Biochemist: What surface does this nanobody cover on its target, a bacterial plasmid stabilization protein?

Target: MLYKIVLTRVAEKEYGYLFKHNRPIFERVKKALHSIALDPYQGKPLKLKLKGKWSYRVGMYRIIYSIDNNILTVFILDIGHRREVYR

Starting nanobody: QVQLVESGGGVVQTGDSLMLSCTVSGHLFDDYAVGWFRQTPRKQREFVAAIIWRGGSTIYGNSVKGRFTVSRDNAKNMVYLRMNSLKPEDTAVYFCAVDELILGLLGREEGYDYWGQGTQVTVSS

Predicted structure:
Amino acid sequence: MLYKIVLTRVAEKEYGYLFKHNRPIFERVKKALHSIALDPYQGKPLKLKLKGKWSYRVGMYRIIYSIDNNILTVFILDIGHRREVYR
Amino acid sequence: QVQLVESGGGVVQTGDSLMLSCTVSGHLFDDYAVGWFRQTPRKQREFVAAIIWRGGSTIYGNSVKGRFTVSRDNAKNMVYLRMNSLKPEDTAVYFCAVDELILGLLGREEGYDYWGQGTQVTVSS
């Protein structure tokens, strides 16, 4: 089953930043988005303040997203370095 | 593997029309977007036009709106860029590209997953 991927403004900015400034990580994030589109449940469900959201690891980076099964859509909420995303 | 091959480039005069073609082959999802970009030696790659395969929705860059038309032939797996009223500033290498996930970045290079090798268009004064 293929999910539609929608990047929020925050995620879109980071995606563009990686494209310009870190192509190796950008390419891995792009592959991750394809994997998430095919099966978003392979990521890690988050807890506490982020309950209901998911995380997919790309090296030291994380893709934070939510899944809406009613419209088969994944919303990419943030793409960021592990330390910055979790604080 | 997805492959894209552009054709139809050449040398034309100011005011002429030209049609570029892009053959899309390989494994693709049920829906995707095909975009056209162009590159000159002095500038970054510029968005020209895009079409969403299933729905046929189109979007155009400001510099070509009203002069260029993007279309597709479902049976042949081809996308076309018809360029009318060509100007010297349209001179560039034209690339087609595929946005397999339709990320909503149709006018931005980072949204596209696969790229062709390009075809040269030269518009003489």
């Amino acid at each position: 089953m293929l999910y539609k991927i929608v990047l929020t403004r925050v995620a879109e900015k980071e995606y563009g930043y990686l494209f310009k400034h870190n192509r190796p990580i950008f390419e891995r994030v792009k592959k991750a988005l394809h994997s998430i589109a095919l099966d978003p449940y392979q990521g890690k469900p988050l807890k506490l303040k982020l309950k209901g959201k998911w995380s997919y690891r790309v090296g030291m980076y994380r893709i934070i997203y939510s899944i809406d099964n009613n419209i088969l859509t994944v919303f990419i909420l943030d793409i960021g370095h592990r330390r910055e995303v979790y604080r | 593997q997805v492959q894209l091959v552009e054709s139809g480039g050449g040398v034309v005069q100011t005011g002429d029309s030209l049609m570029l073609s892009c053959t899309v082959s390989g494994h693709l999802f049920d829906d995707y977007a095909v975009g056209w970009f162009r590159q000159t030696p002095r500038k970054q790659r510029e968005f020209v036009a895009a079409i969403i395969w299933r729905g046929g929705s189109t979007i155009y860059g400001n510099s070509v709106k009203g002069r260029f038309t993007v279309s597709r032939d479902n049976a042949k797996n081809m996308v076309y860029l018809r360029m009318n009223s060509l100007k010297p500033e349209d001179t560039a290498v034209y690339f087609c590209a595929v946005d397999e996930l339709i990320l909503g970045l149709l006018g931005r290079e980072e949204g596209y997953d696969y790229w062709g090798q390009g075809t040269q268009v030269t518009v003489s004064s």

Structural biologist: Helical faces carrying target Glu12, Tyr15, Phe19, Phe26, Leu33 and His34, and the neighbouring strand around Ile5. The binder's CDR3 does most of the touching, with Phe29 from CDR1. Numbering is sequential along each chain, not by an antibody scheme. All structures and binding changes here are computed, not measured.

Biochemist: With p.Gly104Asn and p.Leu105Ser in CDR3, is the binder going to bind worse?

Structural biologist: No, better, as predicted, so both replacements are kept. Gly104 only grazes target Glu12, whereas Asn104 hydrogen-bonds to the target's Leu7 backbone. Ser105 gives up leucine's packing on target Glu12 and Tyr15, and binder Leu103 also leaves Tyr15. The new bond may outweigh those losses.

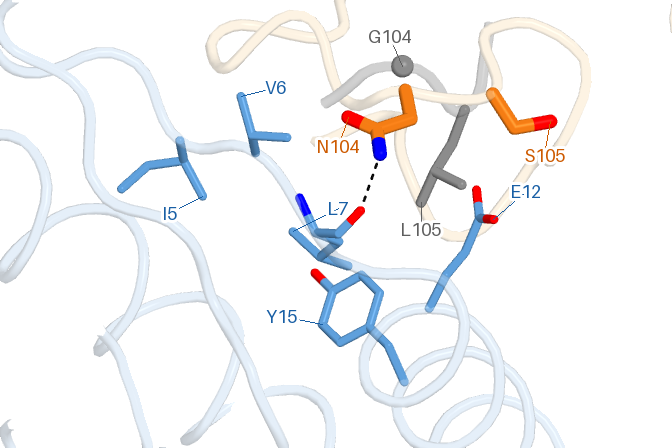
p.Gly104Asn and p.Leu105Ser near target Leu7, Glu12 and Tyr15, with old side chains gray, new ones orange and target residues blue. The close-ups each come from a single predicted structure, whose polar contacts are dashed; the discussion ignores those that don't recur across predictions.

Biochemist: Should I expect p.Leu103Phe with p.Glu110Phe to boost binding?

Structural biologist: No, expect a steep decline. In the running best, Leu103 rests on target Ile5, and Glu110 on target Tyr15, Gly16, Phe19 and Phe26. The variant has no reliable pose, so neither ring can be singled out.

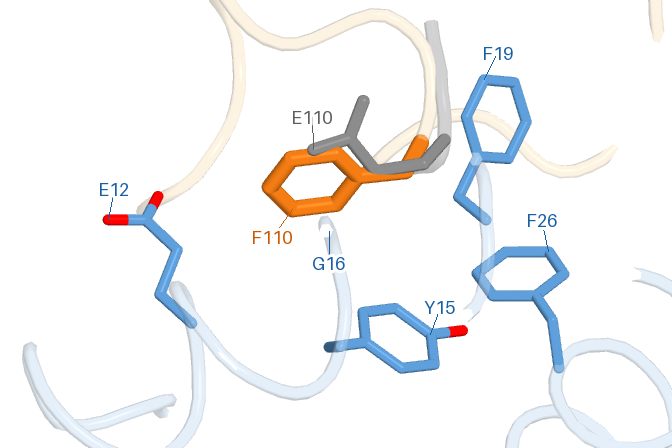
p.Glu110Phe beside target Tyr15, Phe19 and Phe26.

Biochemist: Does p.Ile102Leu reduce the binder's hold?

Structural biologist: Yes, the predicted hold is greatly reduced. Ile102 only brushes target Lys4 and Ile5, yet leucine leaves the docking uncertain. Those contacts don't explain it; perhaps isoleucine's branching near the backbone helps shape CDR3.

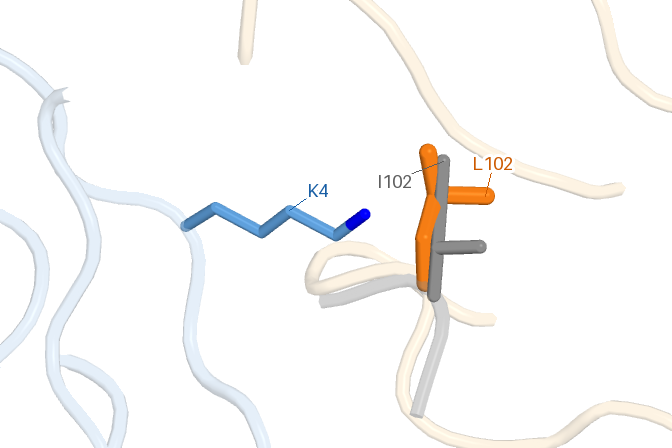
p.Ile102Leu beside target Lys4.

Biochemist: Tighter or looser after p.Tyr112Trp and p.Asp113His?

Structural biologist: Much looser, by prediction. Tyr112 skims target Lys30, and Asp113 hydrogen-bonds to target His34. No dependable pose remains, and either the bigger ring or the missing carboxylate could be responsible.

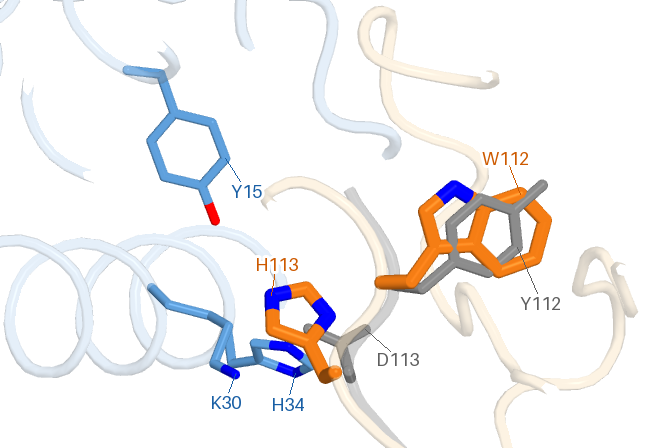
p.Tyr112Trp and p.Asp113His laid onto the earlier pose, near target Lys30 and His34.

Biochemist: Do p.Phe29Ile and p.Leu103Ile improve affinity?

Structural biologist: No, predicted affinity drops sharply. Phe29 lies against target Leu2 and Leu38, and Leu103 against target Ile5. Both positions stay hydrophobic, yet the binder cannot be placed convincingly, which suggests shape matters at one or both.

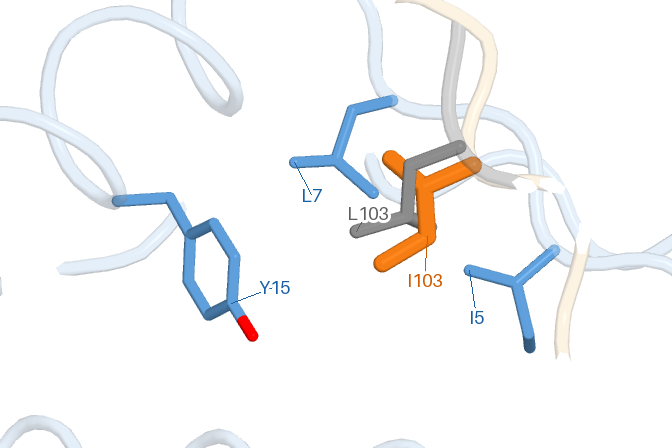
p.Leu103Ile near target Ile5, Leu7 and Tyr15.

Biochemist: Are p.Phe29Leu and p.Asp113Ile predicted to strengthen or weaken binding?

Structural biologist: To weaken it greatly, again without a trustworthy pose. Leucine offers target Leu2 and Leu38 less surface than phenylalanine, and isoleucine's side chain cannot hydrogen-bond to target His34. Either might matter.

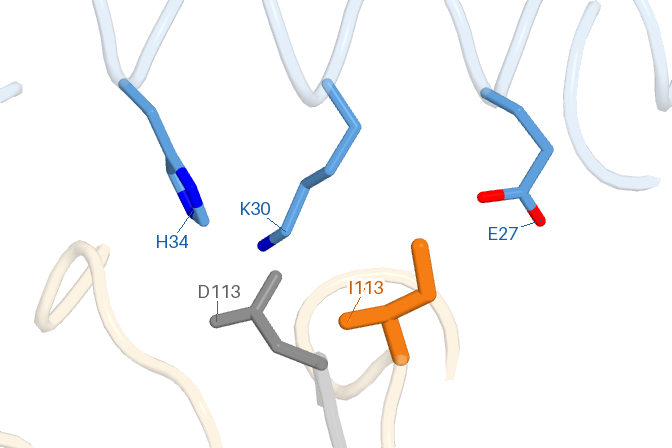
p.Asp113Ile near target Lys30 and His34.

Biochemist: Will the variant with p.Ser105Asn and p.Glu110Lys bind worse?

Structural biologist: Yes, far worse in the prediction. Ser105 hardly reaches target Glu12, while Glu110 occupies the aromatic patch around target Phe19. Reversing the charge there might be costly, but with no clear pose that is a guess.

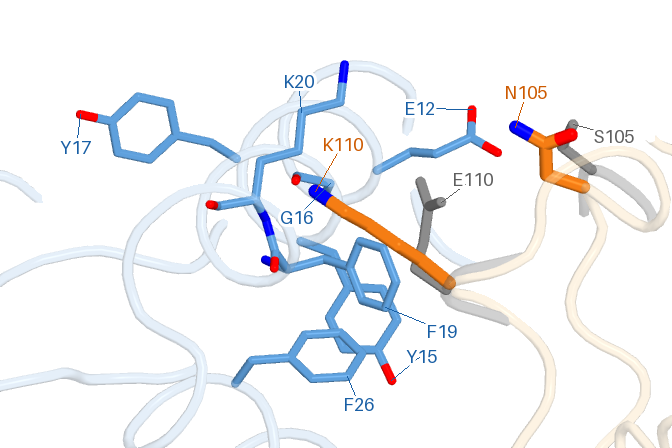
p.Ser105Asn and p.Glu110Lys laid onto the earlier pose, near target Glu12, Tyr15 and Phe19.

Biochemist: Should I expect a boost from p.Glu110Phe with p.Gly111Ala?

Structural biologist: Yes, a boost is likely, and both join the running best. Phe110 covers target Tyr15, Gly16, Phe19 and Phe26 as glutamate did, and adds Glu12; a ring plausibly suits those aromatic neighbours better than a charge. Position 111 makes no lasting contact either way.

The pose also shifts. The backbones of binder Asp31 and Glu100 hydrogen-bond to target Lys4, and binder Leu101 pairs backbone to backbone with target Ile5. Binder Phe29 leaves target Leu2 and Leu38, and Glu100 stops packing on target His34. Since Phe110 is tolerated here, p.Leu103Phe may have caused the earlier decline, though Ala111 could be what makes the difference.

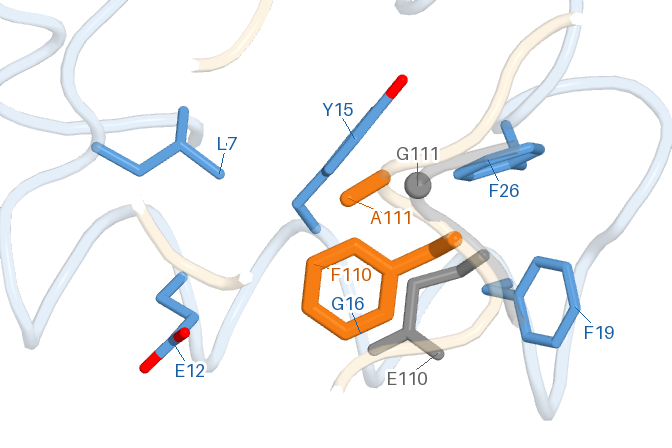
p.Glu110Phe and p.Gly111Ala near target Glu12, Tyr15, Phe19 and Phe26.

Biochemist: Does p.Leu101Ile loosen the hold?

Structural biologist: No, the modelled hold becomes firmer, and it carries forward. Ile101 keeps the backbone bond to target Ile5 and the packing on Ile5, Leu33 and His34, while trading target Met1 for Leu2 and Ala37. Binder Phe29 regains target Leu2. Isoleucine favors extended backbones, which may suit this strand pairing.

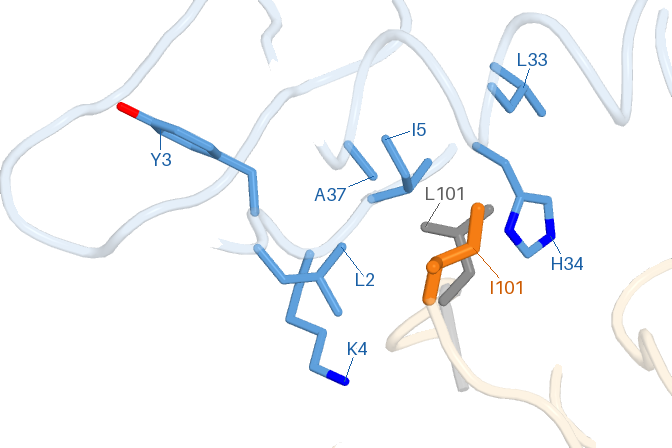
p.Leu101Ile among target Leu2, Ile5, Leu33, His34 and Ala37.

Biochemist: Tighter or looser with p.Phe29Ile and p.Ile102Val?

Structural biologist: Far looser, as computed. Ile29 loses target Leu2 and only grazes Leu38. Ile102 by now packs on target Ile5 and Leu7, whereas valine scarcely reaches Ile5. Both smaller side chains seem to leave hydrophobic surface uncovered.

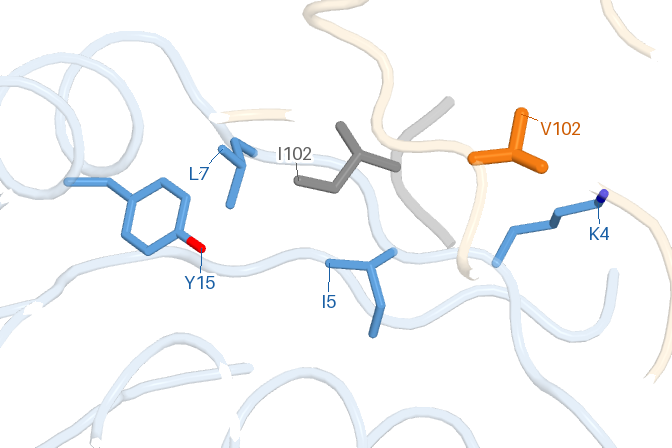
p.Ile102Val near target Ile5 and Leu7.

Biochemist: Does p.Asp31Trp, in CDR1, improve affinity?

Structural biologist: Yes, predicted affinity improves, making this the running best. Trp31 merely brushes target Lys4, but binder Asp30 takes over the backbone hydrogen bond to that lysine and adds a salt bridge. Binder Glu100 packs on target His34 again, while Phe29 leaves target Leu2. The benefit looks indirect, perhaps from CDR1 resettling.

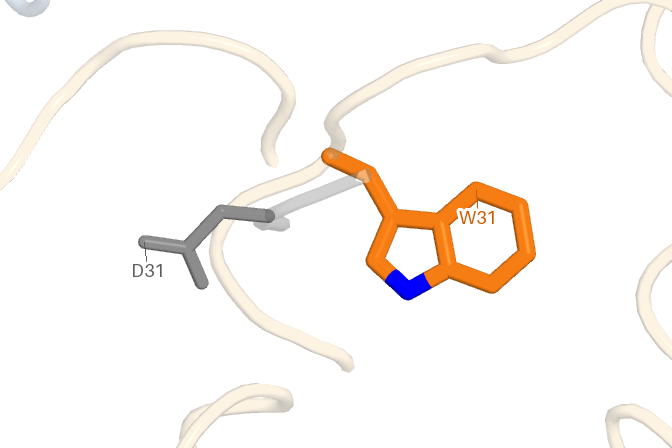
p.Asp31Trp with the old binder laid onto the new pose, and no target residue close enough to draw.

Biochemist: Are p.Asp30Tyr and p.Ser105Arg predicted to strengthen or weaken binding?

Structural biologist: To weaken it. Ser105 now hydrogen-bonds to target Glu12; arginine instead packs on it, forms a salt bridge with it and bonds to the target's Leu7 backbone. But Tyr30 forfeits both links to target Lys4 and only skims Leu2. That loss may outweigh arginine's gains.

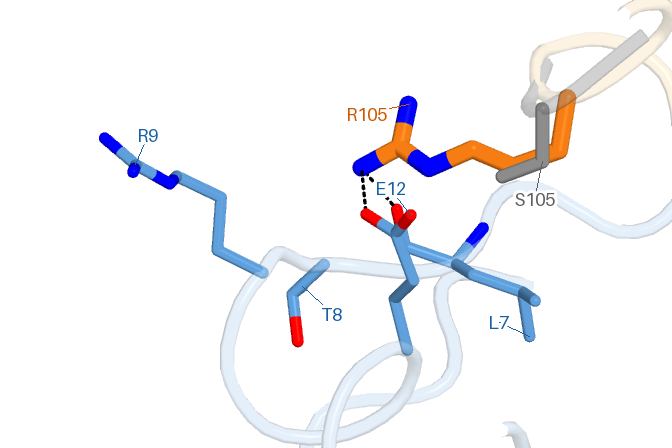
p.Ser105Arg near target Leu7 and Glu12.

Biochemist: Is the p.Glu109Tyr and p.Phe110Leu variant going to bind worse?

Structural biologist: Yes, it is predicted to be far worse. Glu109 leans on target Phe19, and Phe110 spans the aromatic patch. No credible pose emerges; leucine may fill the patch poorly, or tyrosine may crowd it.

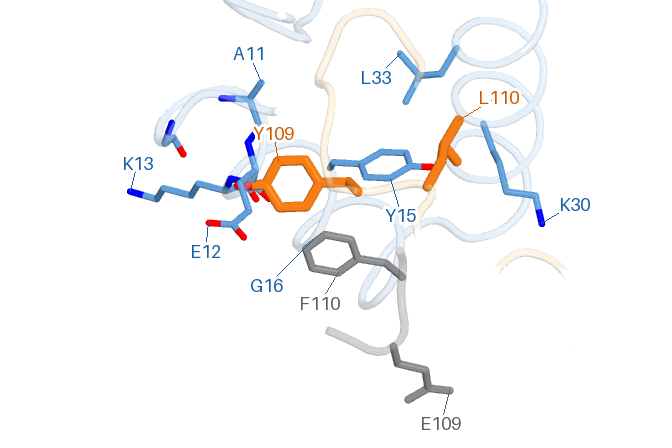
p.Glu109Tyr and p.Phe110Leu laid onto the earlier pose, near target Glu12, Tyr15 and Gly16.

Biochemist: Should I expect p.Glu100Arg with p.Ile101Phe to boost binding?

Structural biologist: No, expect a decline. Arg100 only grazes target Lys4 and His34, where glutamate had a backbone bond and packing. Phe101 keeps the backbone pairing and target His34 but loses packing on Ile5, Leu33 and Ala37. Binder Asp30 also releases target Lys4. A positive charge near that lysine, an ill-fitting ring, or both could explain it.

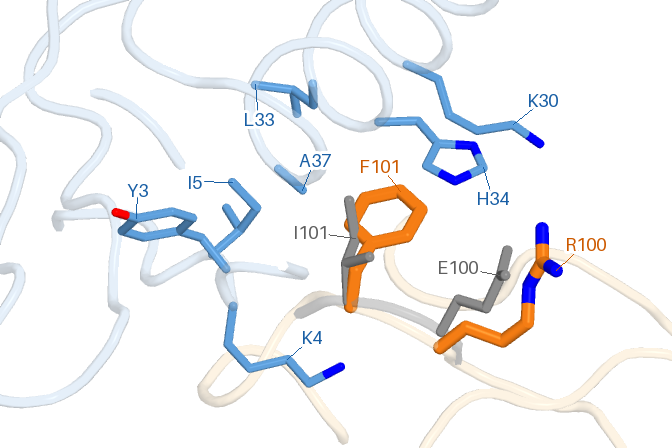
p.Glu100Arg and p.Ile101Phe near target Lys4, Ile5, Leu33 and His34.

Biochemist: Does p.Ser105Ala reduce the hold?

Structural biologist: No, the predicted hold is about the same, and serine stays. Alanine drops the hydrogen bond to target Glu12 and makes no lasting contact, so that bond seems to contribute little.

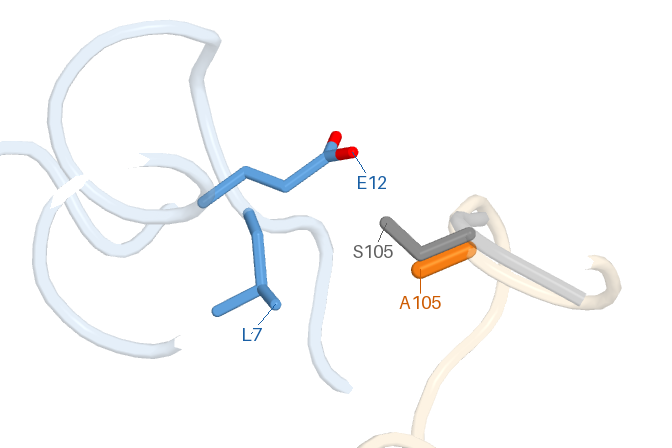
p.Ser105Ala near target Leu7 and Glu12.

Biochemist: Tighter or looser after p.Asn104Asp?

Structural biologist: Much looser, in the model. Aspartate still packs on target Val6 but loses the bond to the Leu7 backbone, and binder Asp30 loses its salt bridge to target Lys4. Asparagine's amide can donate a hydrogen bond and a carboxylate cannot, which probably matters here.

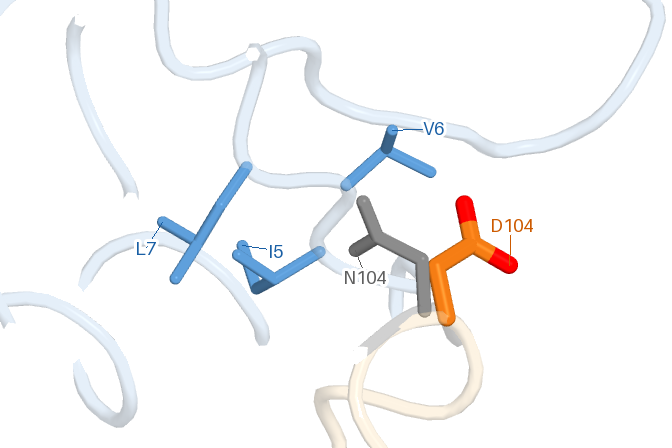
p.Asn104Asp beside target Val6 and Leu7.

Biochemist: Does p.Asn104Tyr improve affinity?

Structural biologist: No, predicted affinity drops, though less than with aspartate. Tyrosine likewise keeps target Val6 and loses the Leu7 bond. Its hydroxyl presumably sits too far out to substitute, but it at least brings no charge.

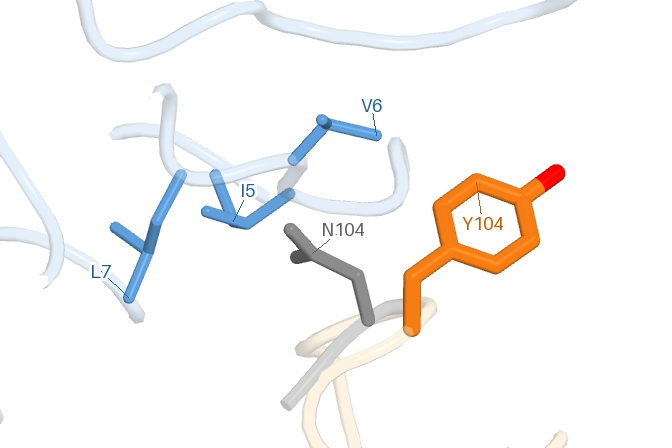
p.Asn104Tyr beside target Val6 and Leu7.

Biochemist: Which design is best overall?

Structural biologist: The one from the p.Asp31Trp step, which also carries p.Leu101Ile, p.Gly104Asn, p.Leu105Ser, p.Glu110Phe and p.Gly111Ala. It is predicted to bind far better than the start, with a confidently modelled interface.

Final nanobody: QVQLVESGGGVVQTGDSLMLSCTVSGHLFDWYAVGWFRQTPRKQREFVAAIIWRGGSTIYGNSVKGRFTVSRDNAKNMVYLRMNSLKPEDTAVYFCAVDEIILNSLGREFAYDYWGQGTQVTVSS

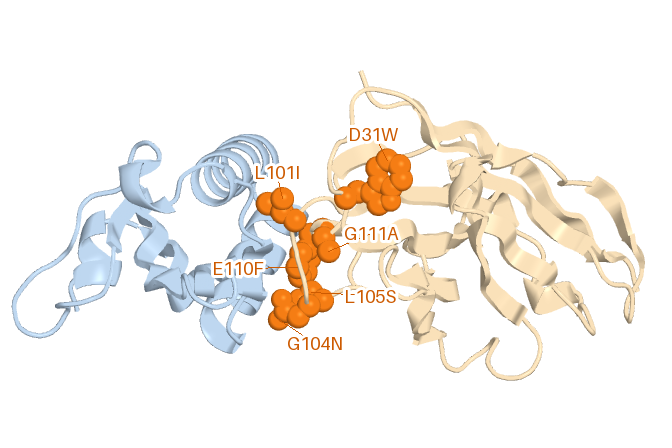
The whole final complex, target pale blue and binder pale orange, with side chains that differ from the start as orange spheres.

Biochemist: So what does this target want from a binder?

Structural biologist: The predictions favor a CDR3 lying along the target's strand, with the backbones of binder residues 101 and 103 bonded to target Ile5. They favor isoleucine at 101, reaching target Leu33, His34 and Ala37, isoleucine at 102 against target Ile5 and Leu7, and leucine at 103 against target Lys4 and Val6. Position 104 prefers a short, neutral amide for the target's Leu7 backbone, while 105 accepts serine or alanine.

The favored design also puts Phe110 on the target's aromatic patch with Glu109 alongside, Asp30 and Glu100 by target Lys4, and Asp113 at target His34, although these were only changed in pairs. Trp31 appears to help indirectly.

The clearest things to avoid are leucine at 102 and aspartate or tyrosine at 104. Shrinking Phe29 or Phe110, altering Leu103, or replacing those acidic residues also fares badly in the predictions, but always alongside another replacement, so those warnings are less certain.